Student: The target is HTH-type transcriptional regulator TtuA, and the binder is an 86-residue minibinder.
Target sequence: MSDLGQPTLDQLRVFLSVVETGSFAAAARKLNRATSVISYTIANLESQLGVTLFDRQTTKKPSLTVEGKTVLAEARTVANGIDNLRAKVRSMLAGVEPEVHLVLDVMLPASRVTDALKAFRESFPSVALRLNVEALGAVTQLVLDGTAMIGVSGPLDANVSGIERIGIGSVELIPVASPSHPLSIGSHAPGAARDHTQLVLTDRSILTAGQDFAVVATHTWRLADLGAKHMLIKEGIGWGNMPEPMVRDDLDSGRLVRLTLPDCEGGIYKFQAIYRTDTPPGPATSFLIEHFRAQTKD
Starting binder, the first template: MSKEKRFLRQQIKAYIFSALLYLRRILKRDPSEESLEFYEEQLKALKKFYEEFKSGNLDEISLRAALREMRKIFYRLFNYYARLRR

This is the structural model for those sequences.
């Protein structure tokens, strides 16, 4: 049985610091140690592992050996494990959620989502995030059944008890079609849109079963995916109401046309942050709600 | 304002908001004399904290101390409310 001794967490930390800073001297400054101590610590680690981690012949700038690259990957895994342990303990002591499960209405503009998530990562870096994107009543269903702690819901709020609602703005829905679509060409009398296939977003929840929202046409294609709806409209399959931010570039380039129809004007699609009445959000979840509210600047 | 001070202020605001949501639910869940007394004590503490936080141009050290104090307030509210959930 051979026992080469175990590398210590301090040795791995020193190794990582040399890699990150690019020199023994810079690592020494970062760690408030003499450069000779850094060199000695690395030499001890190399002896314990039985490998050379750095090529340091005549250059001032150490580079990793092949073995050093392998050890680096494993040392990062160990360091991450320690950081995660410390973050979990801090979360337990601070009363902050270890994870936030967020469900978003698919109509919410991507920029609002990315801005909120960037701010969340900066303010609550130790809190894990689970994200679902759903349509219509499916958002509310996931909040009600406890799968998600918070949702950003569309306007399906009137008949559902047991949730709290906080308004967080809206998006304009506008009727669009490809430039070659019959509705895009010339002028049209009221009712003309009824004669053309309308692409309609729908969902799998029982909360909206049998309900039609902003459906005008006698013939519809019902889709569970907003991206698929967008694509099919661009290919000329039909027309539909789309969030203005999602189609803005298409309108500017002429790939889509905003329809001017007397009885089809689109509408305002309002968003709400929702959570169960009996389970108020913790601090990390509350940060997301407040960030979404701040985005609207009413 | 430095990035660090901005992050600390954002965290404190998030704890205040969360604490208010829990506080609002206590009497709805349990309208006892014990819960009313606890509610009034925590509301007073929270108002005092908020006025001090709002009125100050706090440096980073003071903001970190404020965050620790707000976490203690939230923890008391969270634990009290959790005991009512049976």
């Amino acid at each position: 049985m051979s026992d080469l001794g175990q590398p210590t967490l301090d040795q791995l930390r020193v190794f990582l610091s040399v890699v990150e800073t690019g020199s023994f001297a810079a690592a020494a400054r970062k760690l408030n140690r003499a450069t000779s101590v850094i060199s000695y610590t690395i030499a001890n680690l190399e002896s314990q592992l039985g490998v050379t981690l750095f090529d340091r012949q005549t250059t001032k700038k150490p580079s990793l050996t092949v073995e050093g690259k392998t050890v680096l990957a494993e040392a990062r895994t160990v360091a991450n494990g320690i950081d995660n342990l410390r973050a979990k303990v801090r979360s337990m002591l601070a009363g902050v959620e270890p994870e936030v499960h967020l469900v978003l209405d698919v109509m919410l503009p991507a920029s609002r989502v990315t801005d909120a998530l960037k701010a969340f990562r900066e303010s609550f870096p130790s809190v894990a995030l689970r994200l679902n994107v759903e349509a219509l009543g499916a958002v509310t269903q996931l909040v009600l059944d406890g799968t998600a702690m918070i949702g950003v819901s569309g306007p399906l709020d009137a008949n559902v008890s047991g949730i709290e609602r906080i308004g967080i703005g809206s998006v304009e829905l506008i009727p669009v079609a490809s430039p070659s679509h019959p509705l895009s060409i010339g002028s049209h009398a009221p009712g003309a849109a009824r004669d053309h296939t309308q692409l309609v977003l729908t969902d799998r929840s029982i909360l909206t079963a049998g309900q039609d929202f902003a459906v005008v046409a006698t013939h519809t294609w019902r889709l569970a995916d907003l991206g698929a709806k967008h694509m099919l409209i661009k290919e000329g399959i039909g027309w539909g109401n789309m969030p203005e931010p999602m189609v803005r570039d298409d309108l500017d380039s002429g790939r889509l046309v905003r329809l001017t129809l007397p009885d089809c004007e689109g509408g305002i699609y309002k968003f709400q942050a929702i959570y169960r009445t009996d389970t108020p959000p913790g601090p990390a979840t509350s940060f997301l709600i407040e960030h979404f509210r701040a985005q609207t600047k009413d | 304002m430095s990035k660090e001070k901005r992050f600390l202020r954002q965290q404190i605001k998030a704890y205040i908001f969360s604490a208010l949501l829990y506080l609002r639910r206590i009497l709805k869940r349990d309208p006892s004399e014990e819960s009313l007394e606890f509610y009034e004590e925590q509301l007073k503490a929270l108002k005092k904290f908020y006025e001090e936080f709002k009125s100050g141009n706090l440096d980073e050290i003071s903001l970190r101390a404020a965050l620790r104090e707000m976490r203690k307030i939230f923890y008391r509210l969270f634990n009290y409310y959790a005991r009512l959930r049976r």
Every structure and effect we discuss is computed, inferred by comparing a structure prediction model's interface scores, not measured. First, helix 1 of the binder: is Phe17→Arg/Tyr22→Ile harmful or helpful?

Tutor: Harmful, apparently: the variant is predicted to bind worse, so the template stays. The binder's Phe17 sits against the target's Ser286, Ile289 and Glu290. Arg17 keeps Ser286 and forms a salt bridge with Glu290, but its charge lies close to the target's Arg293, which may offset that gain. Tyr22 contacts the target's Pro280 and hydrogen-bonds to its backbone; Ile22 has no steady contact. The pose also shifts, so the loss can't be pinned on either change.

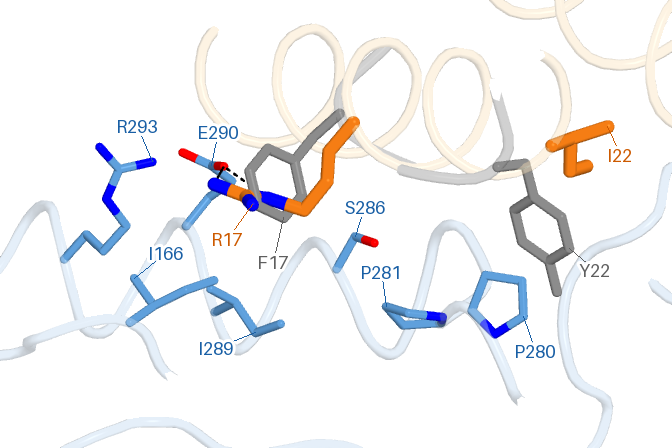
Phe17→Arg/Tyr22→Ile, old side chains gray and new ones orange, with the target's Pro280, Ser286, Glu290 and Arg293 among the residues in blue. Here and below, any dashes link polar atoms that lie close in one sampled model; the text follows the consensus of the predictions, so the two can differ.

Student: Could you advise me whether Tyr15→Trp, also on helix 1, weakens or strengthens the predicted grip on the target?

Tutor: Neither; the predicted grip is essentially unchanged, and the template stays. Tyr15 touches the target's Pro283 and hydrogen-bonds to the backbone of Ala94. In the variant the binder adopts a different pose, where Trp15 meets the target's Ser123, Phe124 and Phe287. Trp is large and aromatic, so it can plausibly find greasy partners there, but with the whole pose changed this is no clean test of the side chain.

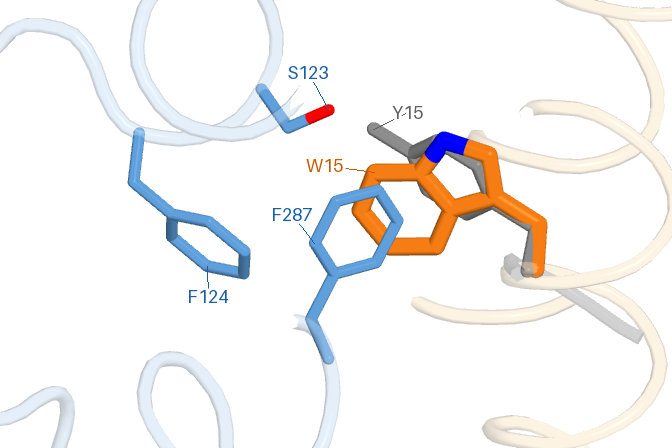
Tyr15→Trp, with the old binder laid onto the new pose and the target's Ser123, Phe124 and Phe287 shown.

Student: On helix 3, does Arg71→Glu/Phe74→Ser compromise predicted binding relative to the template?

Tutor: No, it is predicted to match it, and the template stays. Arg71 rests against the target's Ala94; Glu71 still does, and adds a salt bridge with the target's Arg90. Phe74 covers the target's Gly95 and Pro283, while the smaller Ser74 gives that up for Ala94, with a hydrogen bond to its backbone. Perhaps the new polar contacts make up for the lost aromatic surface, though the two changes aren't separated.

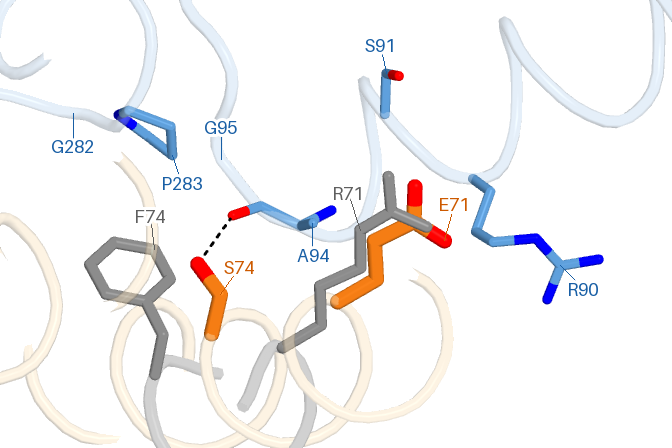
Arg71→Glu/Phe74→Ser, beside the target's Arg90, Ala94, Gly95 and Pro283.

Student: Is Gln10→Asn/Tyr81→Phe harmful or helpful? One change is on helix 1, the other on helix 3.

Tutor: Helpful, apparently: predicted binding improves, and both changes enter the template. Asn10 keeps what Gln10 had, a hydrogen bond to the target's Ser123 and contact with Phe287. Tyr81 hydrogen-bonds to the backbone of the target's Asp278 and touches Pro280; Phe81 loses that bond but stays against both residues. Elsewhere, the binder's Arg25 gains a salt bridge with the target's Glu164, while Tyr15 loses its hydrogen bond to Ala94. Arg25's new charge pairing may contribute, but neither change can be given the credit alone.

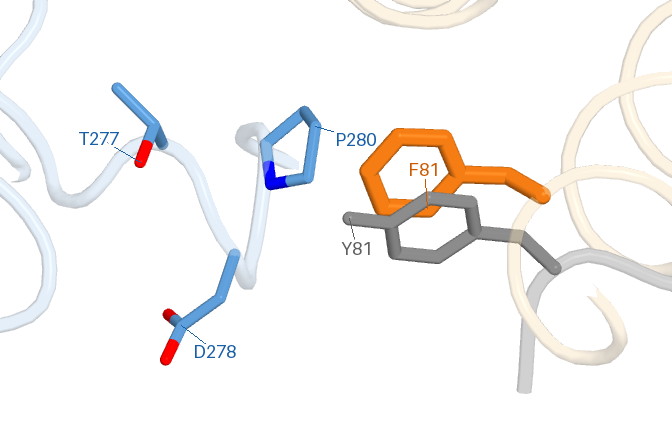
Tyr81→Phe from the paired variant, next to the target's Thr277, Asp278 and Pro280.

Student: With those two in place, does Tyr75→Leu on helix 3 weaken or strengthen the predicted grip?

Tutor: It strengthens it, according to the prediction, and Leu75 joins the template. Tyr75 only grazes the target's Ala94, whereas Leu75 settles against it. The binder's Tyr15 also recovers its hydrogen bond to the backbone of Ala94. A likely reason is that a compact, greasy Leu suits small, nonpolar Ala94 better than a bulky Tyr does.

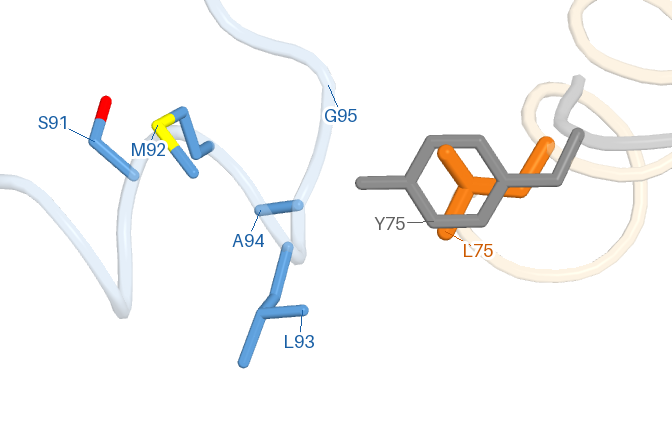
Tyr75→Leu, with the target's Ala94 and its neighbors Leu93 and Gly95 among the residues shown.

Student: Does Ala14→Gly on helix 1 compromise predicted binding relative to the new template?

Tutor: No, it is predicted to match it, so the template keeps Ala14. Ala14 touches the target's Phe124, Pro283 and Phe287, while Gly14, with no side chain, makes only glancing contact. Leu75 and Arg86 also lose their contacts with the target's Ala94 and Asp278. On contacts alone a loss would be expected, and they don't explain the level result.

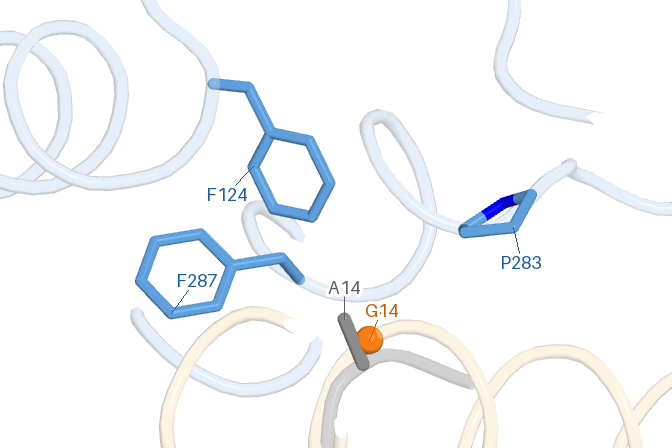
Ala14→Gly, near the target's Phe124, Pro283 and Phe287.

Student: Is Phe7→Ala, near the start of helix 1, harmful or helpful?

Tutor: Neither, apparently; the variant is predicted to be level, and the template stays. Phe7 lies against the target's Glu122 and Ser123, and Ala7 hardly reaches them. Those partners are charged and polar, so an aromatic ring may gain little there.

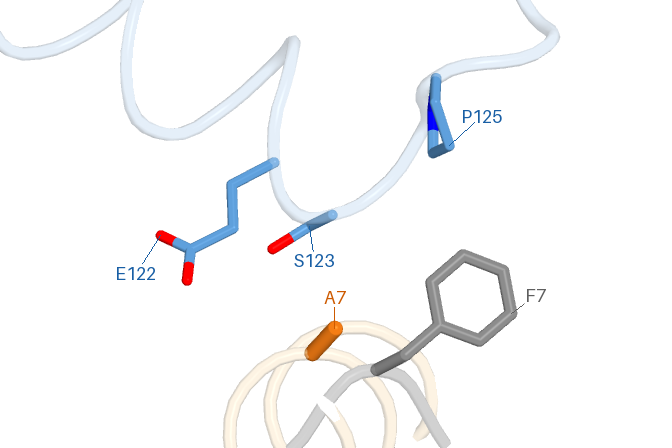
Phe7→Ala, facing the target's Glu122, Ser123 and Pro125.

Student: Could you tell me whether Phe17→Leu weakens or strengthens the predicted grip?

Tutor: Neither; the predicted grip is essentially unchanged, and the template keeps Phe17. Leu17 still touches the target's Ser286 and Glu290 but drops Ile289. Asn10 and Arg86 lose polar contacts with the target too. Leu is smaller than Phe but still greasy, which may be enough here.

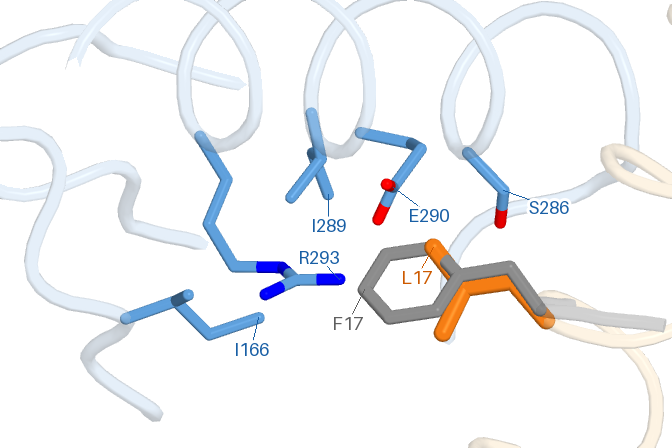
Phe17→Leu, with the target's Ser286, Ile289 and Glu290 among the residues shown.

Student: Does Ser18→Ala on helix 1 compromise predicted binding relative to the template?

Tutor: No, it is predicted to match it, and the template stays. Ser18 hydrogen-bonds to the backbone of the target's Pro281 and touches Gly282 and Pro283. Ala18 can't make that bond and sits only loosely nearby. The binder's Lys28 gains a salt bridge with the target's Glu164, which may compensate.

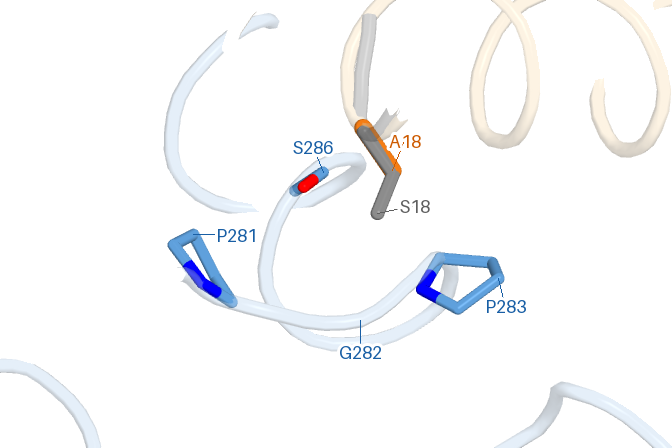
Ser18→Ala, by the target's Pro281, Gly282, Pro283 and Ser286.

Student: Is Tyr15→Trp/Phe17→Leu harmful or helpful?

Tutor: Harmful, apparently, and by a wide margin in the prediction; the template stays. Trp15 keeps the target's Pro283 and adds Gly95 and Val96, but loses the hydrogen bond to Ala94. Leu17 keeps only Ser286. Asn10 loses its contacts with the target's Ser123 and Phe287, and Arg71 leaves Ala94. Phe17→Leu alone is predicted to be level, so suspicion falls on Trp15 or on the combination.

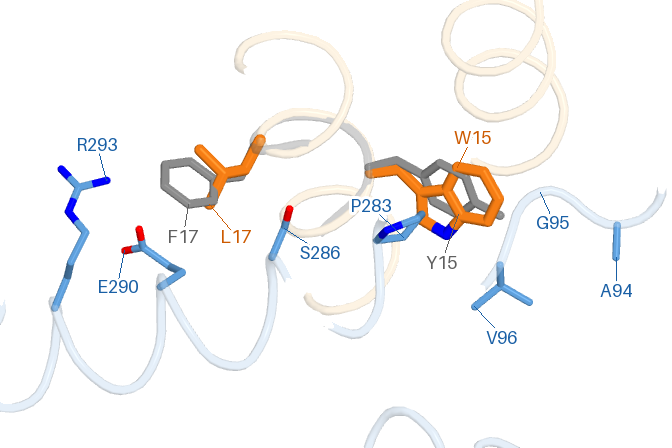
Tyr15→Trp/Phe17→Leu, with the target's Ala94, Val96, Pro283 and Ser286 among the residues shown.

Student: Then does Tyr15→Trp alone, in this template, weaken or strengthen the predicted grip?

Tutor: It weakens it, by the prediction, though less severely than the pair, and the template stays. Trp15 again touches the target's Gly95, Val96 and Pro283 without the hydrogen bond to Ala94. Asn10 and Arg86 lose polar contacts as well. The extra aromatic surface apparently doesn't repay the lost polar contacts.

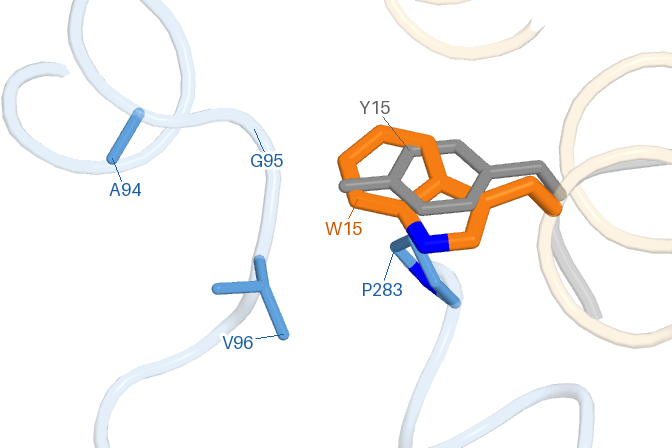
Tyr15→Trp alone, with the target's Ala94, Gly95, Val96 and Pro283.

Student: Does Ser18→Ala/Arg71→Gln compromise predicted binding relative to the template?

Tutor: No, it is predicted to match it, and the template stays. Ala18 again loses the hydrogen bond to Pro281. Gln71 still rests against the target's Ala94, as Arg71 does, which suggests that the positive charge matters little there.

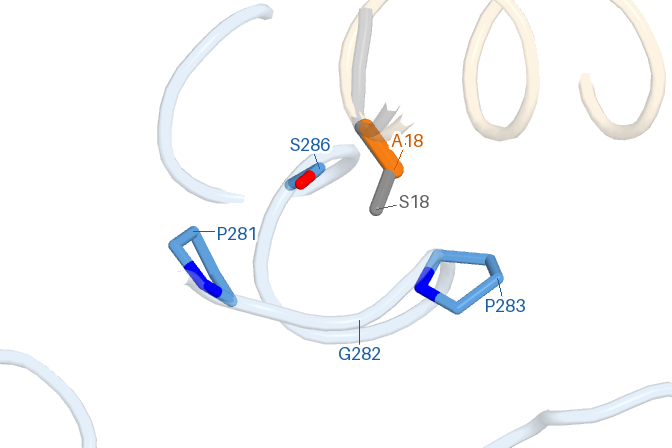
Ser18→Ala from the paired variant, beside the target's Pro281, Gly282, Pro283 and Ser286.

Student: Is Leu21→Lys, in the middle of helix 1, harmful or helpful?

Tutor: Harmful, apparently, and the predicted loss is large; the template stays. Leu21 lies against the target's Tyr275 and Pro281. With Lys21 the model no longer places the binder reliably, so there are no new contacts to read. A likely reason is that a charged side chain is poorly suited to a greasy spot.

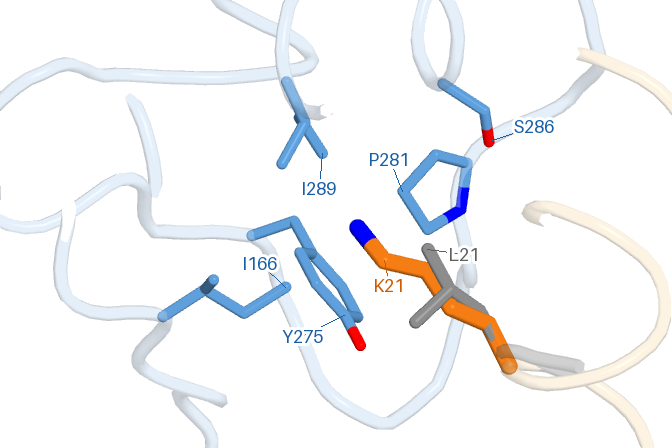
Leu21→Lys, with the variant laid onto the earlier design's pose near the target's Tyr275 and Pro281.

Student: Does Arg24→Asn, also on helix 1, weaken or strengthen the predicted grip?

Tutor: Neither; the predicted grip is essentially unchanged, and the template stays. Arg24 forms a salt bridge with the target's Glu164, and the shorter, uncharged Asn24 makes no steady contact. The binder's Arg25 still pairs with Glu164, which may be why the loss is tolerated.

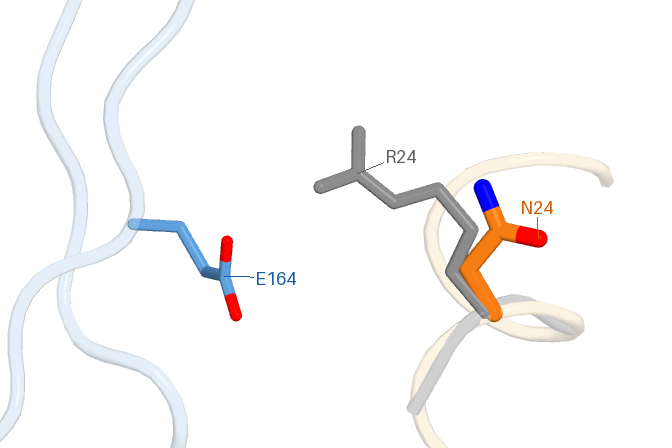
Arg24→Asn, with the target's Glu164.

Student: So which design is the overall best?

Tutor: The template carrying Gln10→Asn, Tyr81→Phe and Tyr75→Leu, predicted to bind far better than the start.
Final binder: MSKEKRFLRNQIKAYIFSALLYLRRILKRDPSEESLEFYEEQLKALKKFYEEFKSGNLDEISLRAALREMRKIFLRLFNYFARLRR

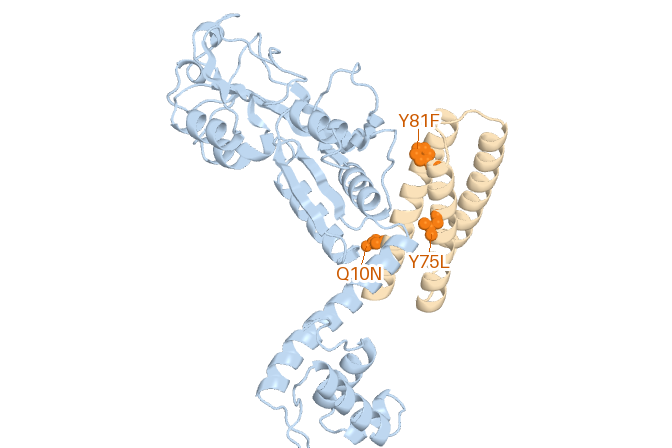
The whole final complex, target pale blue and binder pale orange, with the side chains that differ from the start as orange spheres.

Student: What does this target want from a binder?

Tutor: The predictions favor a greasy side chain at 21, facing Tyr275 and Pro281; a charge there is the clearest thing to avoid. At 15, keep Tyr, which combines contact with Pro283 and a hydrogen bond to Ala94; Trp is level in the starting design but worse in the later template. At 75, Leu suits Ala94 better than Tyr. Asn10 and Phe81 are favored as a pair, their separate shares unknown. At 17, Phe or Leu serves; Arg was tried only alongside the loss of Tyr22, so avoiding it, and keeping Tyr22, is a cautious choice. Positions 7, 14, 18 and 24 each tolerate the one replacement tried, and 71 and 74 tolerate theirs in combination. A contact in the model, then, isn't proof that a residue matters.